# Minibinder designs against a Devosia response regulator

Target, a response regulator from Devosia: MLHGTTVLVIEEEFLIALDIQRMLEALGAGEIFFARSAAEASRQQELWAGAGLAIIDMALQRTAALDLIPQLLGDGVAVVLCSADAALKHARVPQFPNLPVVTKPMAETDLVHAIGKVFSSPV

Starting binder: HLSRKERRELRINRKLMKFARILEKYKKNGGDDIDEVIEKVVDKVKEIFENVDIEKVKKLLKKFLSN

All structures and binding outcomes here are computed predictions, not measurements.

## 1. Phe19Trp, Phe49Leu and Leu60Tyr

Together, the binder replacements Phe19Trp, Phe49Leu and Leu60Tyr give a predicted loss against the starting sequence. Originally, Phe19 in helix 1 grazes target Leu15, loop residue Phe49 rests on target Leu18, Asp19 and Arg22, and Leu60 in helix 3 sits against target Phe14, Ala17, Leu18 and Phe34. The variant cannot be placed reliably on the target, and no single replacement can be blamed. The starting binder remains the parent sequence.

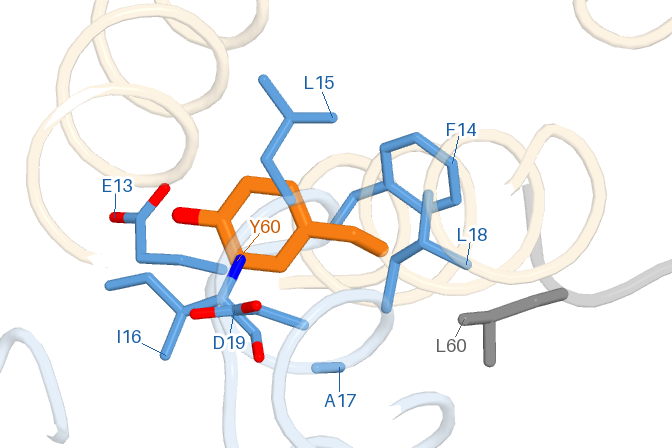
Leu60Tyr overlaid on the parent's pose, with the old side chain gray, the new one orange, and target residues including Phe14, Ala17 and Leu18 blue. Each close-up shows one of several predicted models, with close polar atoms joined by dashes; the description keeps to bonds found in a majority of the models.

## 2. Leu60Ala

Leu60Ala produces a predicted loss and is dropped. The binder's leucine covers the nonpolar patch formed by target Phe14, Ala17, Leu18 and Phe34. No dependable pose emerges with alanine, but its lone methyl group is probably too short to fill that space.

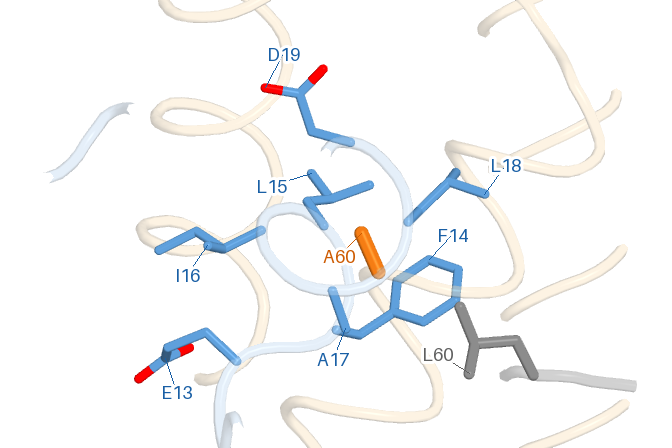
Leu60Ala overlaid on the parent's pose, near target Phe14, Ala17 and Leu18.

## 3. Lys63Val

Predicted binding is essentially unchanged by Lys63Val in helix 3. The lysine forms a salt bridge with target Glu40, whereas valine only brushes target Phe34 and Arg36. This suggests that the charge pair contributes little, as is common where water competes for both partners. The parent sequence stays.

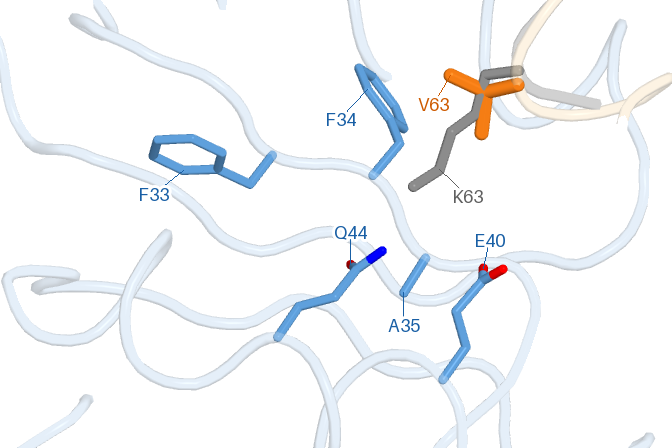
Lys63Val beside target Phe34, Glu40 and Gln44.

## 4. Leu16Thr

Leu16Thr, in helix 1, brings a large predicted gain. Leucine lies against target Leu15 and Asp19, while threonine meets target Glu13 instead. Elsewhere, binder Ile12 comes onto target Leu15, and binder Lys63 gains a hydrogen bond to target Gln44. Binder Lys27 also ends up near target Arg36, a potentially repulsive pairing. The smaller, more polar threonine may suit its acidic surroundings and let the helix settle against the target. This design becomes the parent sequence.

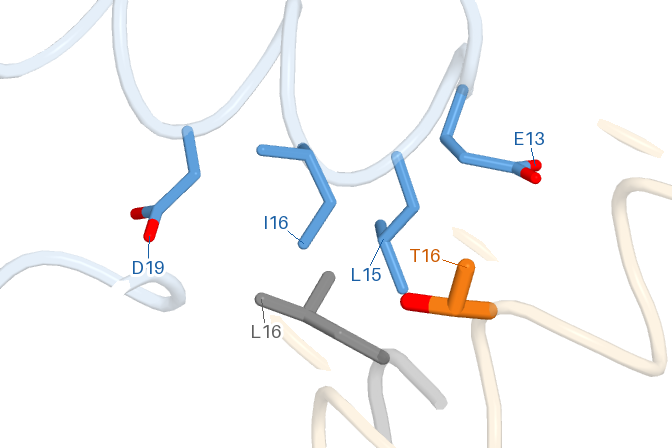
Leu16Thr among target Glu13, Leu15, Ile16 and Asp19.

## 5. Ile12Val

With Ile12Val in helix 1, the design shows a large predicted loss. Isoleucine spans target Leu15 and Pro105; valine, one carbon smaller, hardly reaches the former and leaves the latter. Binder Lys5 loses target Ala107, and binder Lys63 loses its hydrogen bonds to target Gln44 and the Phe34 backbone, although binder Phe64 gains a backbone hydrogen bond to target Arg36. Isoleucine's reach seems to help seat the whole binder, and it is retained.

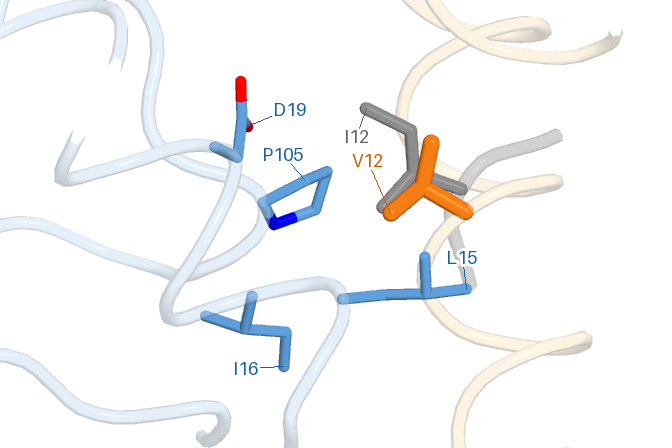
Ile12Val near target Leu15 and Pro105.

## 6. Ser66Tyr

A large predicted loss follows Ser66Tyr in the binder's C-terminal loop. Serine makes a backbone hydrogen bond to target Arg36, and the variant's placement is too uncertain to assign contacts. Tyrosine could in principle make the same bond, so the trouble may lie in accommodating its bulky ring. The replacement is discarded.

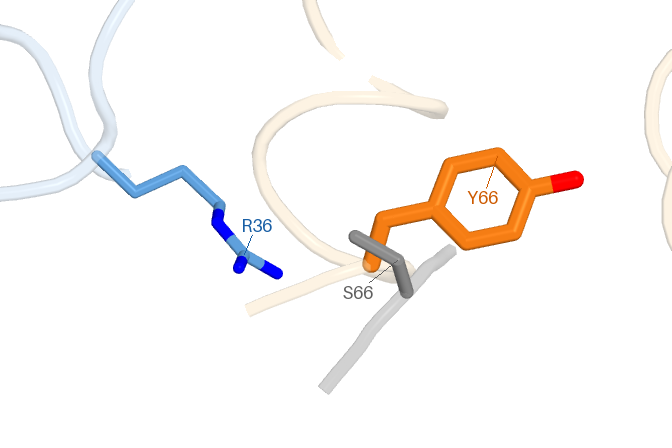
Ser66Tyr overlaid on the parent's pose, beside target Arg36.

## 7. Glu50Lys

Glu50Lys, in the loop after helix 2, is neutral in the prediction. Both residues make a backbone hydrogen bond to target Arg22. That bond does not need a particular binder side chain, which probably explains why reversing the charge matters so little. The parent sequence keeps Glu50.

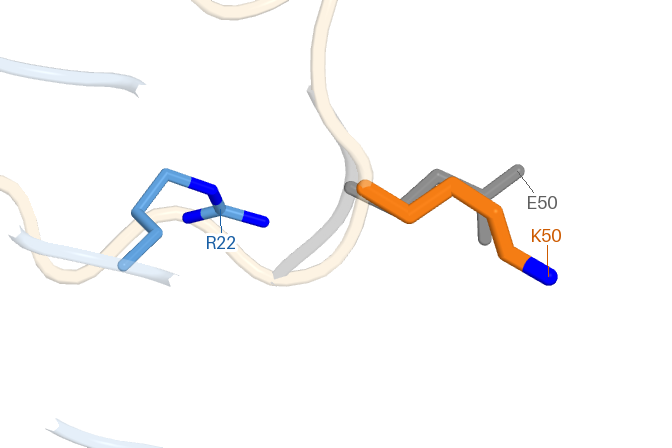
Glu50Lys next to target Arg22.

## 8. Leu60Asp

Leu60Asp results in a large predicted loss and is not kept. Leucine's fit against target Phe14, Ala17, Leu18 and Phe34 gives way to a complex with no reliable arrangement. Burying a carboxylate there would strip away its water without supplying a countercharge. Taken with alanine's result, this suggests that the site needs both bulk and nonpolar character.

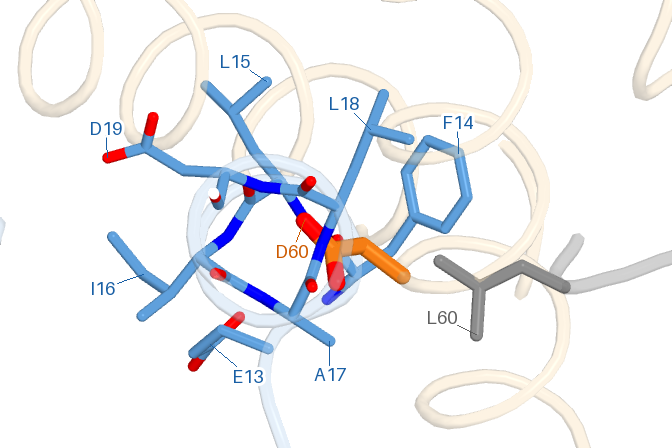
Leu60Asp overlaid on the parent's pose, facing target Phe14, Ala17 and Leu18.

## 9. Lys63Phe

The prediction stays about level with Lys63Phe. Lysine pairs with target Glu40 and donates hydrogen bonds to target Gln44 and the Phe34 backbone. Phenylalanine instead lies along target Phe34, Ala35 and Arg36, with a backbone hydrogen bond to that arginine. Ring packing appears to offset the lost polar contacts, and the parent sequence is unchanged.

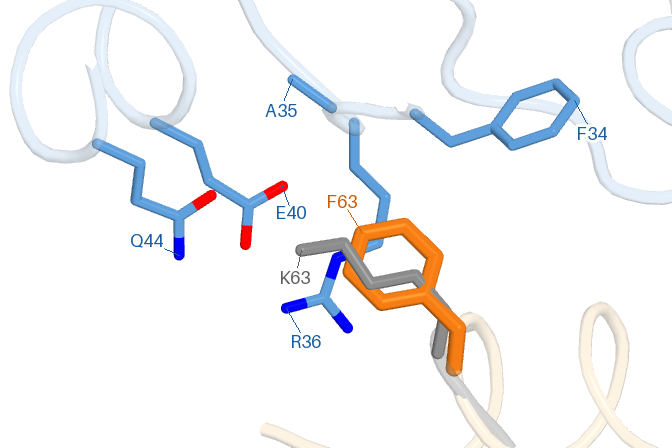
Lys63Phe with target Phe34, Ala35, Arg36, Glu40 and Gln44.

## 10. Ala20Arg

Ala20Arg in helix 1 yields a predicted gain. Alanine scarcely reaches target Glu13, but the long, positively charged arginine forms a salt bridge with it. Binder Leu23 also comes into contact with target Phe14, so both charge pairing and added nonpolar burial may contribute. The design, carrying Thr16 and Arg20, becomes the parent sequence.

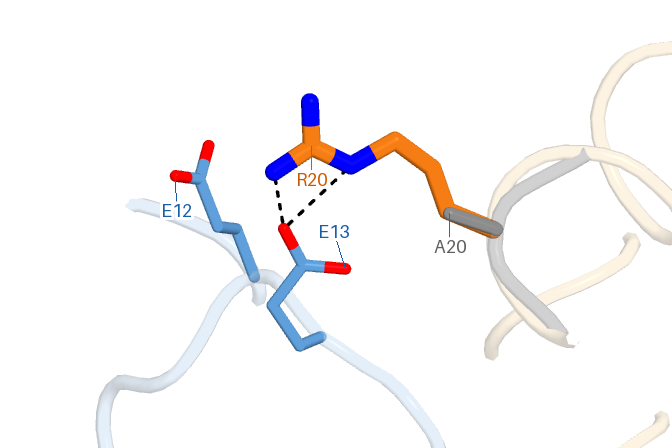
Ala20Arg near target Glu12 and Glu13.

## 11. Asn13Met, Ile48Phe and Phe49Glu

Combining Asn13Met, Ile48Phe and Phe49Glu causes a large predicted loss. In helix 1, Asn13 touches target Pro105, whereas methionine finds no consistent partner. In helix 2, Ile48 rests on target Leu15, which phenylalanine only skims. Binder Phe49 covers target Leu15, Leu18, Asp19 and Arg22, while glutamate offers just a salt bridge to that arginine.

Helix 1 contacts also shift: binder Lys15, Thr16 and Arg20 gain packing against target Leu15, Ile16 and Glu13, respectively, while binder Lys5, Arg8 and Ile12 lose target Ala107, Asp19 and Leu15. Removing the Phe49 ring from the target's leucines is a plausible cause, but this design does not isolate it. None of these replacements is kept.

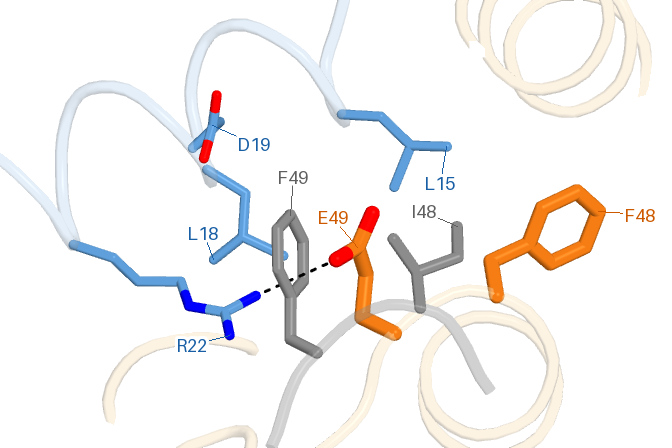
Phe49Glu and Ile48Phe beside target Leu15, Leu18, Asp19 and Arg22.

## 12. Ile48Val

Ile48Val makes no appreciable difference to predicted binding. The shorter side chain keeps only a glancing contact with target Leu15, so isoleucine's fuller packing seems dispensable here, unlike at binder position 12. The parent sequence stays.

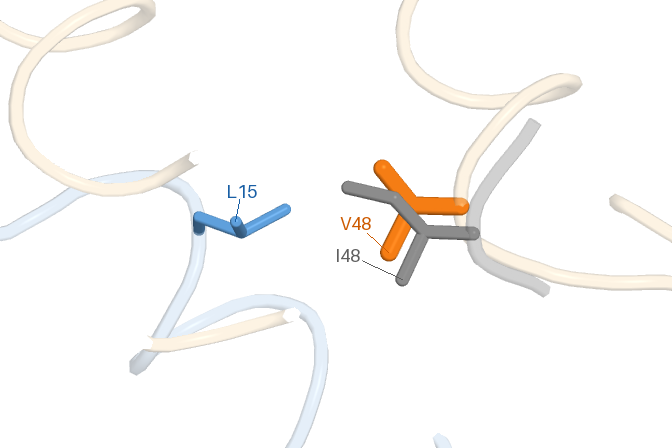
Ile48Val next to target Leu15.

## 13. Lys5Glu

Neither a predicted gain nor a loss comes from Lys5Glu, early in helix 1. Glutamate gives up lysine's salt bridge to target Asp110 but still leans on target Ala107. The charge pair apparently adds little, and the parent sequence keeps Lys5.

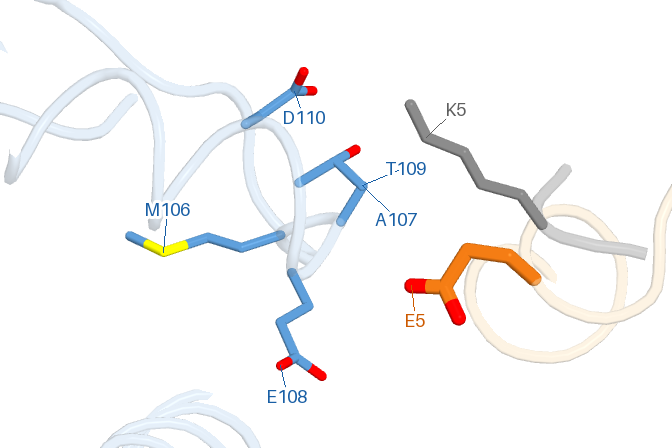
Lys5Glu near target Ala107 and Asp110.

## 14. Ile48Val, Lys63Phe and Ser66Gln

Ile48Val, Lys63Phe and Ser66Gln together deliver a predicted gain. Valine again loosens the contact with target Leu15. Phenylalanine loses lysine's hydrogen bond to the target Phe34 backbone but extends packing from that residue to target Ala35 and Arg36. Binder positions 63 and 66 both keep their backbone hydrogen bonds to target Arg36.

Ile48Val is neutral alone, as is Lys63Phe on an earlier parent, and Ser66Gln has no separate test. The gain could come from glutamine or from the combination; the contacts do not settle it. All three enter the parent sequence.

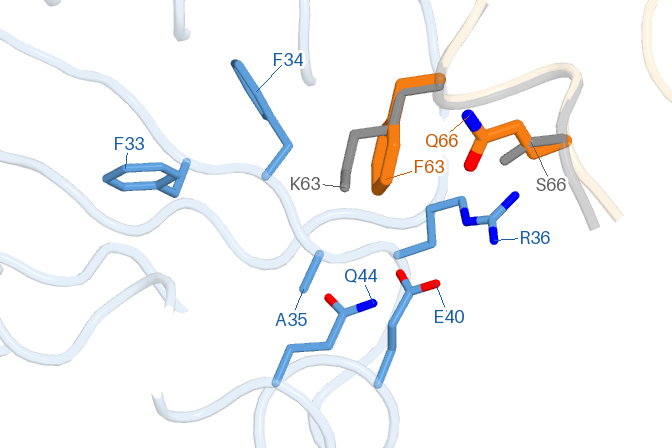
Lys63Phe and Ser66Gln with target Phe34, Ala35 and Arg36.

## 15. Glu9Ile

Glu9Ile in helix 1 leaves the prediction about where it is. Isoleucine keeps glutamate's contact with target Pro105 and adds target Ala107. Binder Ile12 also reaches target Asp19, while binder Lys5 loses its salt bridge to target Asp110. These changes may cancel or may each be minor. The replacement is not carried forward.

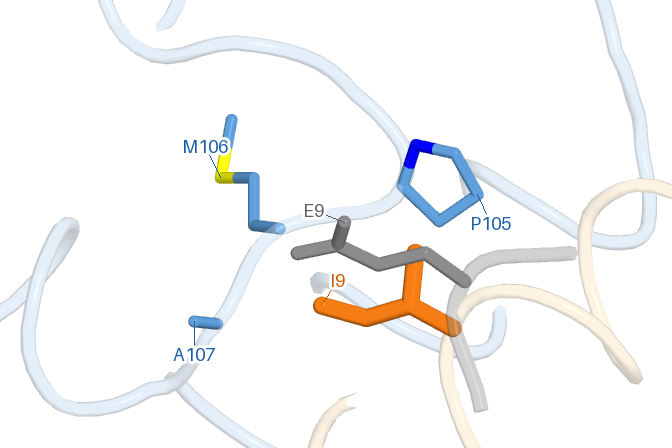
Glu9Ile alongside target Pro105, Met106 and Ala107.

## 16. Phe19Ala

Phe19Ala leads to a large predicted loss. The binder's ring lies across target Phe14 and Leu15, but alanine touches only the leucine. Binder Thr16 picks up target Leu15, yet binder Lys5 loses target Ala107, and binder Arg8 loses both its salt bridge to target Asp19 and its hydrogen bond to the target Met106 backbone. The ring probably braces helix 1 as well as burying nonpolar surface, and Phe19 stays.

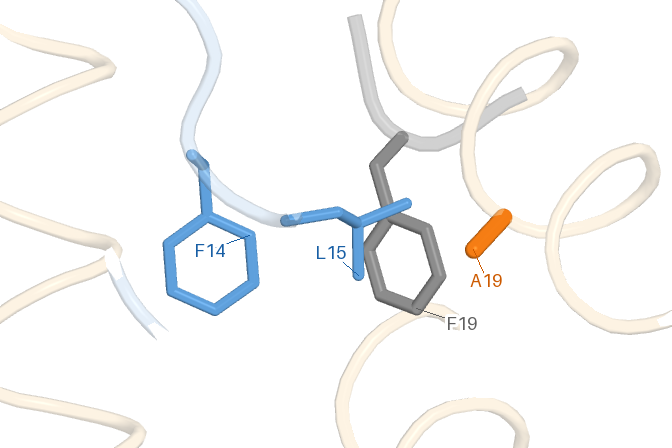
Phe19Ala beside target Phe14 and Leu15.

## 17. Asn13Glu

Predicted binding holds steady with Asn13Glu. Either side chain rests against target Pro105, and the added negative charge forms no salt bridge, which may be why it brings no benefit. The parent sequence is retained.

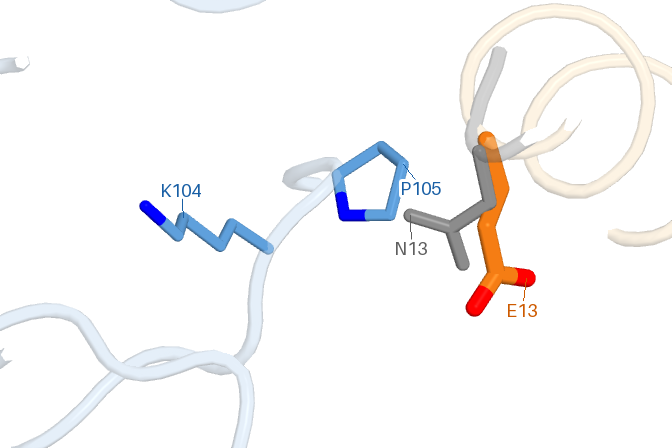
Asn13Glu near target Lys104 and Pro105.

## Final sequence and target preferences

Design 14 is the best overall, with a confidently modelled interface and a large predicted gain over the start. It carries Leu16Thr, Ala20Arg, Ile48Val, Lys63Phe and Ser66Gln.

Final binder: HLSRKERRELRINRKTMKFRRILEKYKKNGGDDIDEVIEKVVDKVKEVFENVDIEKVKKLLKFFLQN

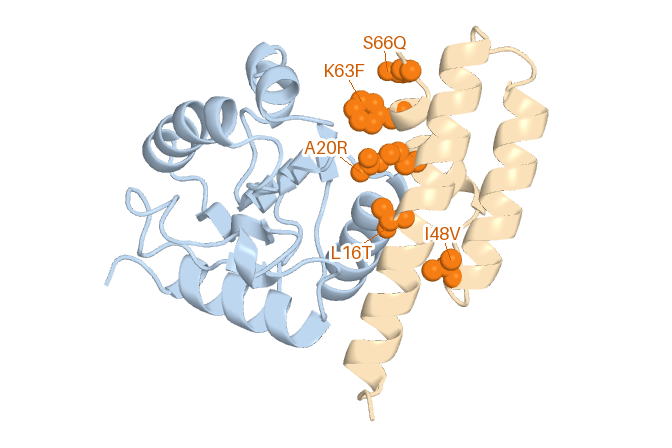
The whole final complex, with the target pale blue, the binder pale orange, and side chains that differ from the start as orange spheres.

The predictions favor substantial nonpolar side chains around target Phe14, Leu15 and Leu18. Binder Ile12, Phe19 and Leu60 have the clearest support, since shrinking any one gives a predicted loss. Binder Val41, Val45, Phe49, Val57, Leu61 and Phe64 complete this surface, though none is tested alone.

Near target Glu13, the predictions favor a small polar threonine at binder position 16 and a positively charged arginine at 20. Along target Phe34 to Arg36, they favor binder Phe63 and Gln66, with a benefit seen only when both accompany Val48. Charge seems to matter little at binder positions 5, 9, 13, 50 and 63.

The changes to avoid, according to these predictions, are trimming the nonpolar anchors at binder positions 12, 19 and 60, placing aspartate at 60 or tyrosine at 66, and, less certainly, exchanging the ring at 49 for a charged side chain.